Side-chain substitutions in a nanobody against a RelE/StbE mRNA interferase

The site on the Desulfovibrio mRNA interferase RelE/StbE mixes hydrophobic and aromatic side chains with charges of both signs, spread over helices, a strand and loops. A binder must cover the nonpolar surface without stranding the charged groups beside it. All structures and binding effects described here, however plausible, come from computation and not from measurement.

Target sequence: MLKRRVTKDADKAIDKMPDKQFCQIYDAMEALRVNPEPEDSKELISNIRPKRRRKDIGEYRIIYWYDDECLYIDVIGKRNDKEVYKQAKRKGII

Starting nanobody sequence: QVQLQESGGGLVQAGGSLRLSCAASGSIDRLDIAGWYRQAPGKQREFVAISFDNVRYSAGSVKGRFTISRDNAKNTVYLQMNSLEPEDTAVYYCNVLYEAQTYWGQGTQVTVSA

The two are predicted to dock like this:
């Protein structure tokens, strides 16, 4: 099971969630620690390395990557809002 | 086996503050996931707060008033409770998830008087 690291921006998004959505996101992050490439995840198209992936949970989207020790949660935001991708682009992770 | 010991409960007036502590001992070398729950008389146990990595999340009913923190060197998790209300009266339990096992403390009573 991978360790996990959550960025400050992802933590801020978590802090704003109602309890039900938090539980769903928490469960998804724990599942990603066991299997970081579930069938319902996708690689993001980008020249930036390490290559990021996305996973949708309800109305939210997790942008993440992993190595052999750790799962890195870079951005969490609403999946129908371009702000998730704008934030990722500003941070230089895509 | 991991043992959890809560402390810091007691009687406090509304608007007051308390800090709960939960010390983990036994076959545990570090905290991973630690949290606080509470149970009022006649009610189901409810989630209060959880800590993992750099995440500190509090339930909506206590958000802004209760803050979870931890001291990994002491294997201890804390709950800072501010602006206490009579509705916060309950037995407070810590729990720890360690090596795929869940451990619970015995609980500490918090009573908030008007």
């Amino acid at each position: 099971m991978l360790k996990r690291r959550v960025t400050k921006d992802a933590d801020k998004a978590i802090d704003k969630m109602p309890d039900k959505q938090f539980c769903q996101i928490y469960d998804a992050m724990e599942a990603l620690r066991v299997n970081p490439e579930p069938e319902d995840s996708k690689e993001l198209i980008s020249n930036i390395r390490p290559k990021r992936r996305r996973k949708d949970i309800g109305e939210y989207r997790i942008i993440y990557w992993y190595d052999d020790e750790c799962l890195y949660i870079d951005v969490i935001g609403k999946r129908n809002d371009k702000e998730v991708y704008k934030q990722a682009k500003r941070k230089g992770i895509i | 086996q991991v043992q959890l010991q809560e402390s810091g409960g007691g009687l406090v007036q509304a608007g007051g503050s308390l800090r709960l502590s939960c010390a983990a001992s036994g076959s545990i070398d570090r905290l991973d996931i630690a949290g606080w729950y509470r149970q009022a008389p006649g009610k189901q146990r409810e989630f209060v707060a959880i800590s993992f990595d750099n995440v500190r999340y509090s339930a909506g009913s206590v958000k802004g008033r209760f803050t979870i923190s931890r001291d990994n060197a002491k294997n201890t998790v804390y709950l800072q409770m501010n602006s206490l209300e009579p509705e916060d009266t309950a037995v407070y339990y810590c729990n720890v998830l360690y090596e795929a096992q869940t451990y619970w403390g015995q609980g500490t009573q918090v009573t908030v008087s008007a």

Numbering is sequential along each chain, with no antibody scheme applied. Each mutant is built on and compared with the baseline, the best design so far, which changes only where stated.

Under Phe52→Gln, predicted binding is far worse. In CDR2, Phe52 packs against the target's Arg4, Tyr26 and Met29, whereas the mutant has no reliable pose. A flexible amide is probably a poor substitute for a flat, hydrophobic ring on this surface.

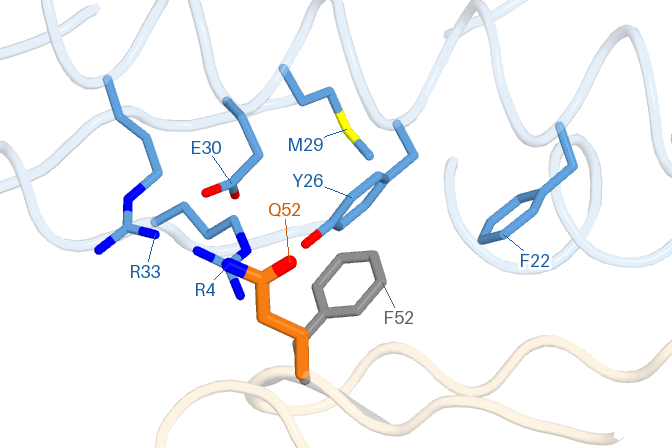
Phe52→Gln overlaid on the earlier pose near target Arg4, Tyr26 and Met29, with the old side chain gray, the new one orange and target residues blue. Here and below, any dashes link polar atoms that lie close in one sampled model; the text follows the consensus of the predictions, so the two can differ.

When Asp32→Arg is modeled, the complex is strongly destabilized. Asp32 of CDR1 forms salt bridges with the target's Arg4 and Arg33, and the mutant cannot be placed with confidence. Reversing the charge presumably turns that attraction into repulsion.

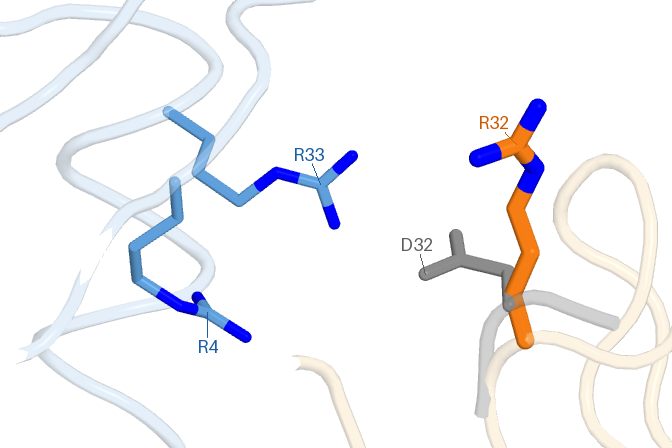
Asp32→Arg with target Arg4 and Arg33.

For Tyr57→Lys, the computed call is worse. Tyr57 of CDR2 packs on the target's Ile14 and Phe22 and hydrogen-bonds to Asp19 and the backbone of Met17 and Asp19. Lysine still reaches Phe22 and bonds to the Asp15 and Met17 backbone, while the binder's Phe47 now meets Phe22. These contacts apparently do not make up for losing Ile14 and Asp19.

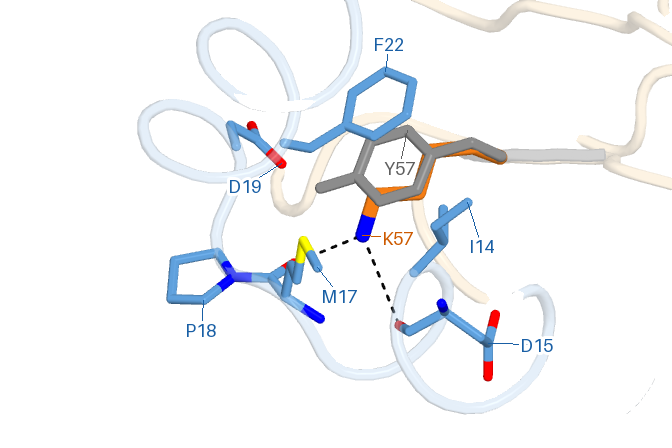
Tyr57→Lys with target Ile14, Asp15, Met17, Asp19 and Phe22.

Under Ala59→Thr, predicted binding is essentially unaffected. This CDR2 alanine only grazes the target's Asp19, and threonine adds a hydrogen bond to it. The bond may do little more than replace one with water.

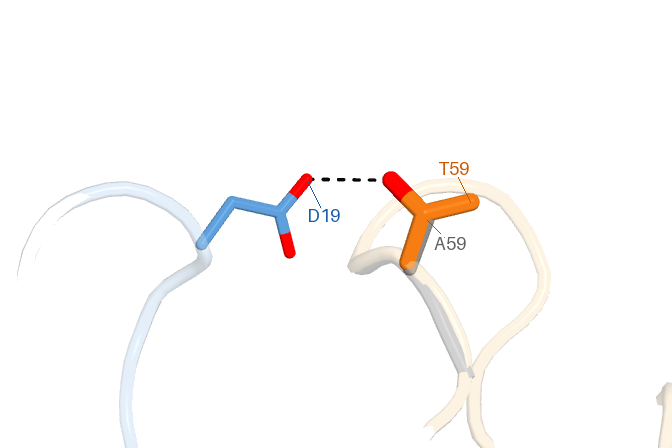
Ala59→Thr with target Asp19.

When Ile33→Leu is modeled, the complex is sharply destabilized. Both side chains at this CDR1 position pack on the target's Tyr26, so the contacts do not explain the loss. Moving the branch away from the β-carbon may disturb the local fit.

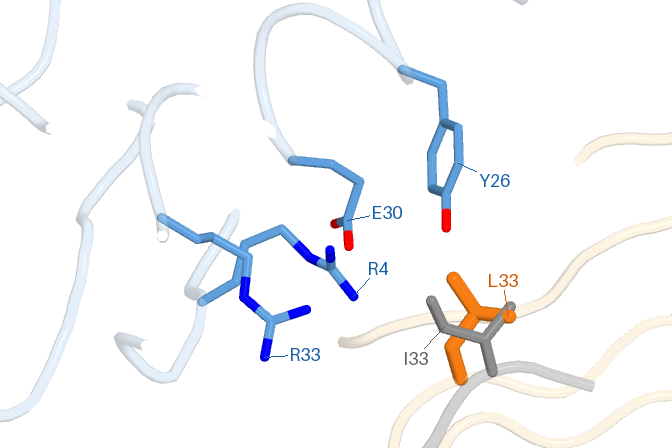
Ile33→Leu with target Arg4, Tyr26, Glu30 and Arg33.

For Ile33→Glu + Tyr57→Met, the prediction is far worse. No dependable pose remains. Glutamate puts a charge where isoleucine meets the target's Tyr26, and methionine lacks the ring and hydroxyl that Tyr57 presents to the target's Phe22 and Asp19. Either change could be responsible.

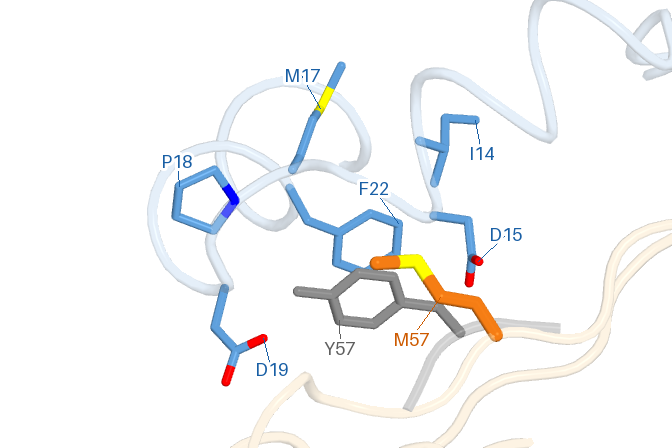
Tyr57→Met with target Ile14, Met17, Asp19 and Phe22.

Under Val55→Ser, expected binding is much worse. Val55 of CDR2 rests on the target's Val6 and Ile14, and the mutant finds no convincing pose. Serine is probably too small and polar to cover these aliphatic side chains.

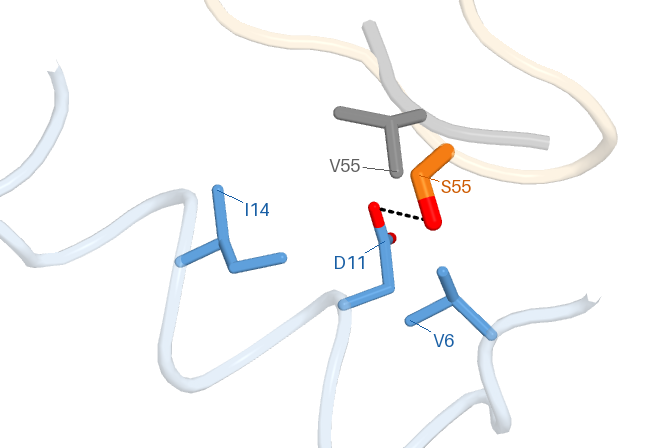
Val55→Ser with target Val6, Asp11 and Ile14.

When Ile50→Val + Phe52→Tyr is modeled, the complex is destabilized, and the nanobody docks differently. Ile50 of CDR2 originally packs on the target's Phe22 and Tyr26, next to the Phe52 contacts. Val50 instead brushes the target's Arg49 and Pro50, while Tyr52 hydrogen-bonds to its Arg52, Trp65 and Asp74. Together, these conservative changes seem to spoil the original fit, though neither is tested alone.

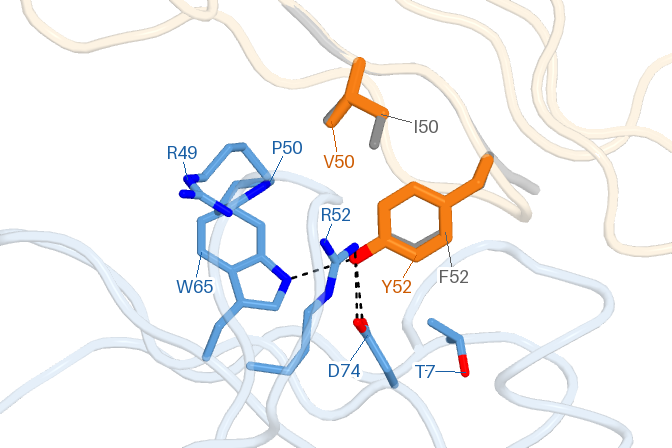
Ile50→Val + Phe52→Tyr, with the old binder overlaid on the new pose near target Arg49, Pro50, Arg52, Trp65 and Asp74.

For Ile50→Glu + Val55→Lys, the computed call is far worse. The mutant has no trustworthy pose. Both substitutions bring charge to hydrophobic target surface, at Phe22 and Tyr26 and at Val6 and Ile14, respectively. Stripping water from those charges is likely costly, but their effects cannot be separated.

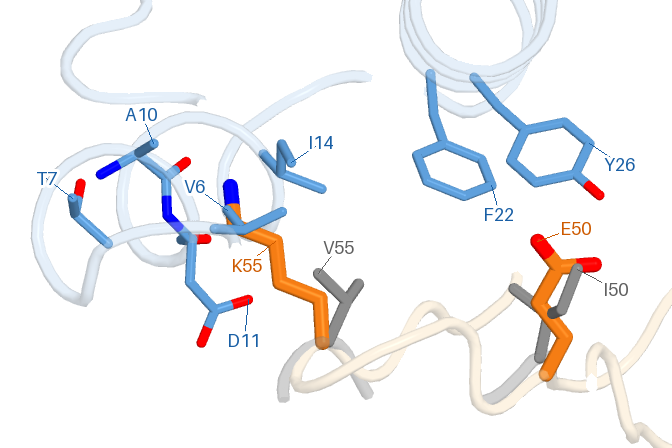
Ile50→Glu + Val55→Lys overlaid on the earlier pose near target Val6, Ile14, Phe22 and Tyr26.

Under Ile33→Val, predicted binding is better, and this mutant becomes the baseline. Valine packs on the target's Tyr26 as isoleucine does, so the contacts offer no explanation. Together with the leucine result, this suggests a preference for a compact, β-branched side chain.

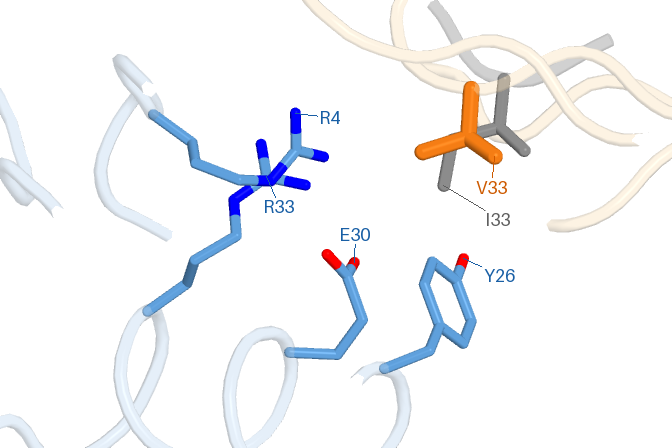
Ile33→Val with target Arg4, Tyr26, Glu30 and Arg33.

When Ser58→Gln is modeled, the stability of the complex hardly changes. Ser58 of CDR2 only skims the target's Asp19, and glutamine makes no lasting contact, so there is apparently little to lose.

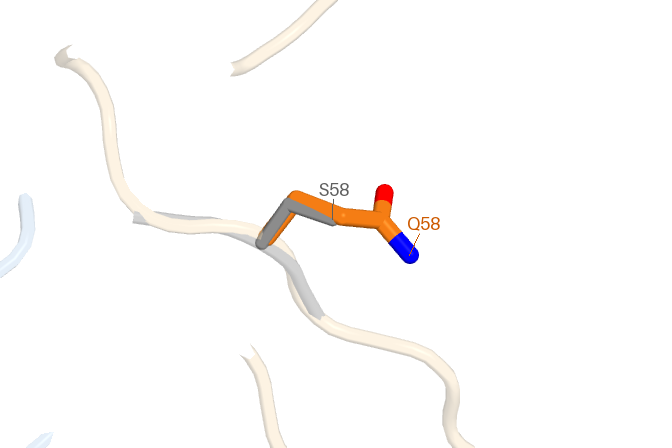
Ser58→Gln, with no target residue close enough to draw.

For Val33→Tyr + Tyr57→Arg, the prediction is far worse. No credible pose is found. Tyrosine may crowd the space where valine meets the target's Tyr26, while arginine may fail to reproduce Tyr57's packing on the target's Ile14 and Phe22. The loss cannot be assigned to either alone.

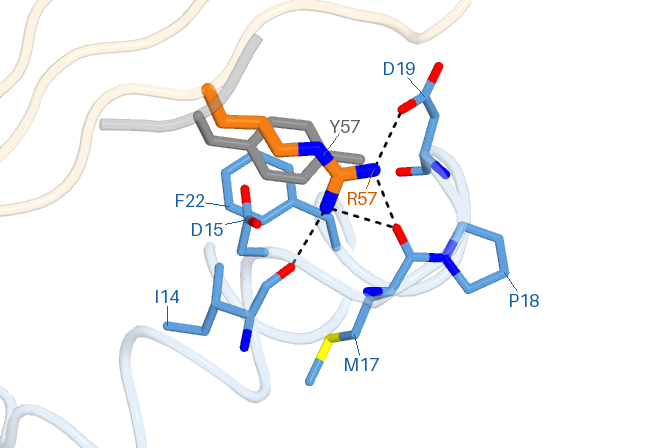
Tyr57→Arg with target Ile14, Met17, Asp19 and Phe22.

Under Leu97→Lys + Ala100→Ser, predicted binding is better, and both CDR3 substitutions enter the baseline. Leu97 lies only loosely against the target's Met1, Glu30 and Arg33, whereas lysine forms a salt bridge with Glu30, despite the like charge of Arg33 nearby. Ser100 largely gives up alanine's packing on the target's Met1. Elsewhere, the binder's Val33 loses contact with target Tyr26, and its Asp32 comes close to the similarly charged target Glu30. The salt bridge is a plausible source of the gain, but no mutant isolates it.

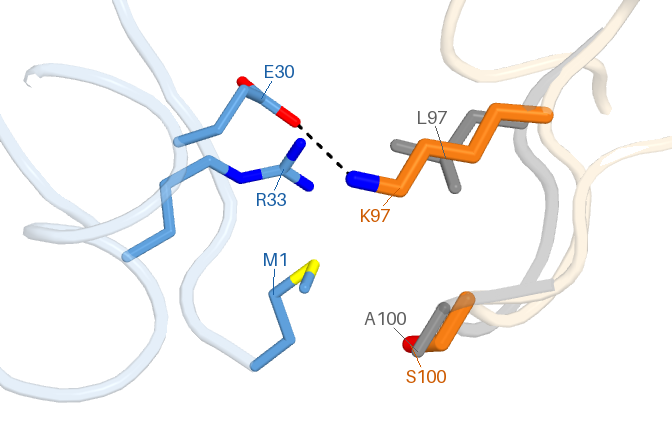
Leu97→Lys + Ala100→Ser with target Met1, Glu30 and Arg33.

When Arg30→Gln is modeled, the complex is about as stable as before. This CDR1 arginine has only a glancing contact with the target's Lys3, and glutamine has no steady partner, consistent with a peripheral position.

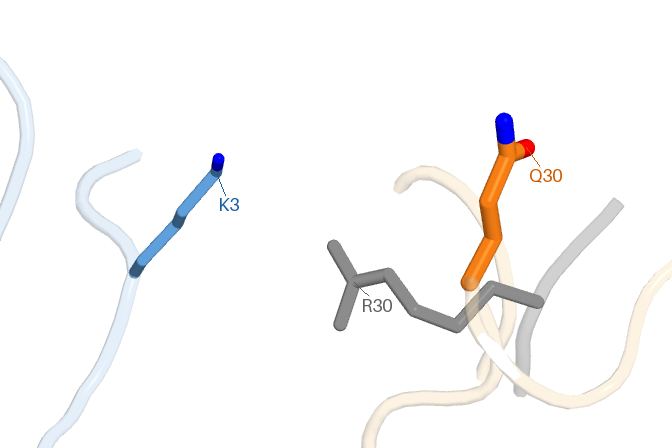
Arg30→Gln with target Lys3.

For Thr102→Ser, the computed call is no appreciable difference. Neither side chain at this CDR3 position stays in contact with the target, which probably explains why the methyl group is dispensable.

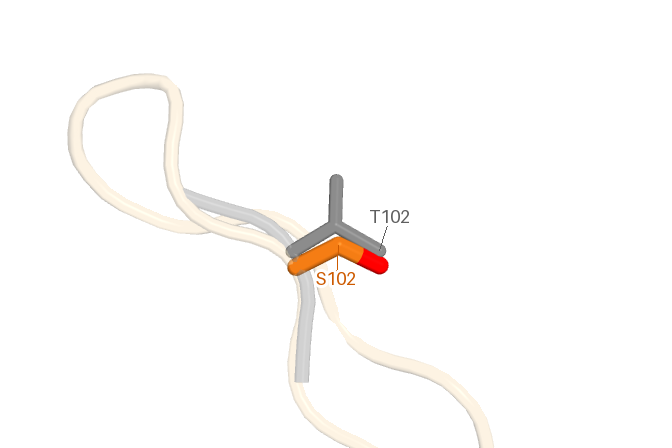
Thr102→Ser, with no target residue within drawing range.

Under Asn54→Ile, predicted binding is better, and the substitution joins the baseline. By this stage Asn54 of CDR2 makes only marginal contact with the target's Val6 and Asp11. Isoleucine packs on both and on Lys8, probably exploiting Val6 and the nonpolar stems of the charged side chains.

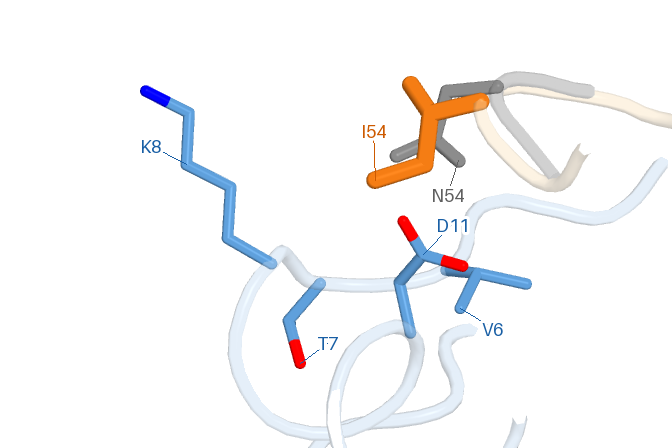
Asn54→Ile with target Val6, Lys8 and Asp11.

When Ile54→Trp is modeled, the complex is destabilized. Tryptophan packs on the target's Val6, Thr7 and Lys8 and hydrogen-bonds to the Val6 backbone, but loses the contact with Asp11. The large, flat ring may fit this spot less closely than isoleucine.

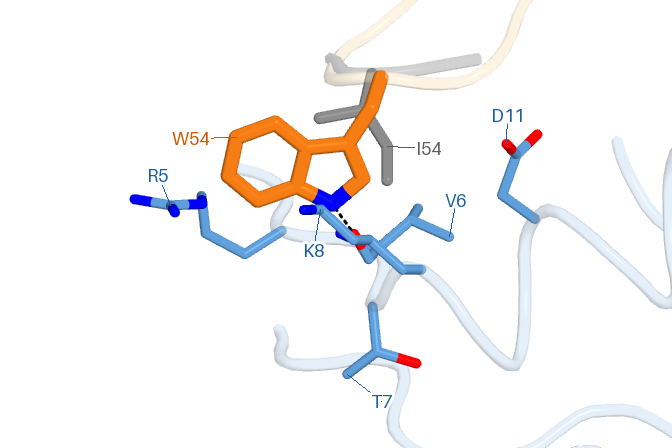
Ile54→Trp with target Val6, Thr7, Lys8 and Asp11.

The best design carries Ile33→Val + Asn54→Ile + Leu97→Lys + Ala100→Ser. It is predicted to bind far better than the starting nanobody, and its interface is modeled with confidence.

Final sequence: QVQLQESGGGLVQAGGSLRLSCAASGSIDRLDVAGWYRQAPGKQREFVAISFDIVRYSAGSVKGRFTISRDNAKNTVYLQMNSLEPEDTAVYYCNVKYESQTYWGQGTQVTVSA

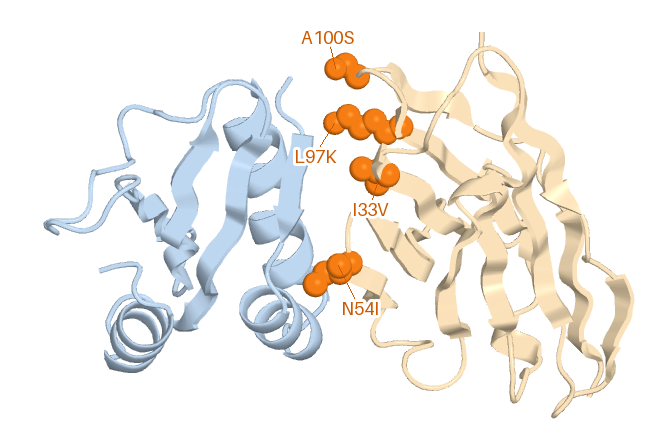
The final complex, with the target pale blue, the binder pale orange and side chains that differ from the start as orange spheres.

The predictions favor a binder whose CDR2 supplies a closely fitted hydrophobic surface. Ile50 and Phe52 cover the target's Phe22 and Tyr26, with Phe52 also reaching Arg4 and Met29. Aliphatic Ile54 and Val55 lie against the target's Val6 and Asp11, extending to Lys8 and Ile14, respectively. Tyr57 combines packing on the target's Ile14 and Phe22 with hydrogen bonds around Asp19. Beside this core, the models favor an acid at binder position 32 for the target's Arg4 and Arg33, a compact valine at 33, and probably lysine at 97 for the target's Glu30, although that lysine is tested only with Ser100.

The predictions disfavor polar replacements for the binder's Phe52 or Val55, lysine at 57, a positive charge at 32, leucine at 33 and tryptophan at 54. The substitutions tried at binder positions 30, 58, 59 and 102 make little computed difference, and added hydrogen bonds alone are no sign of a better design.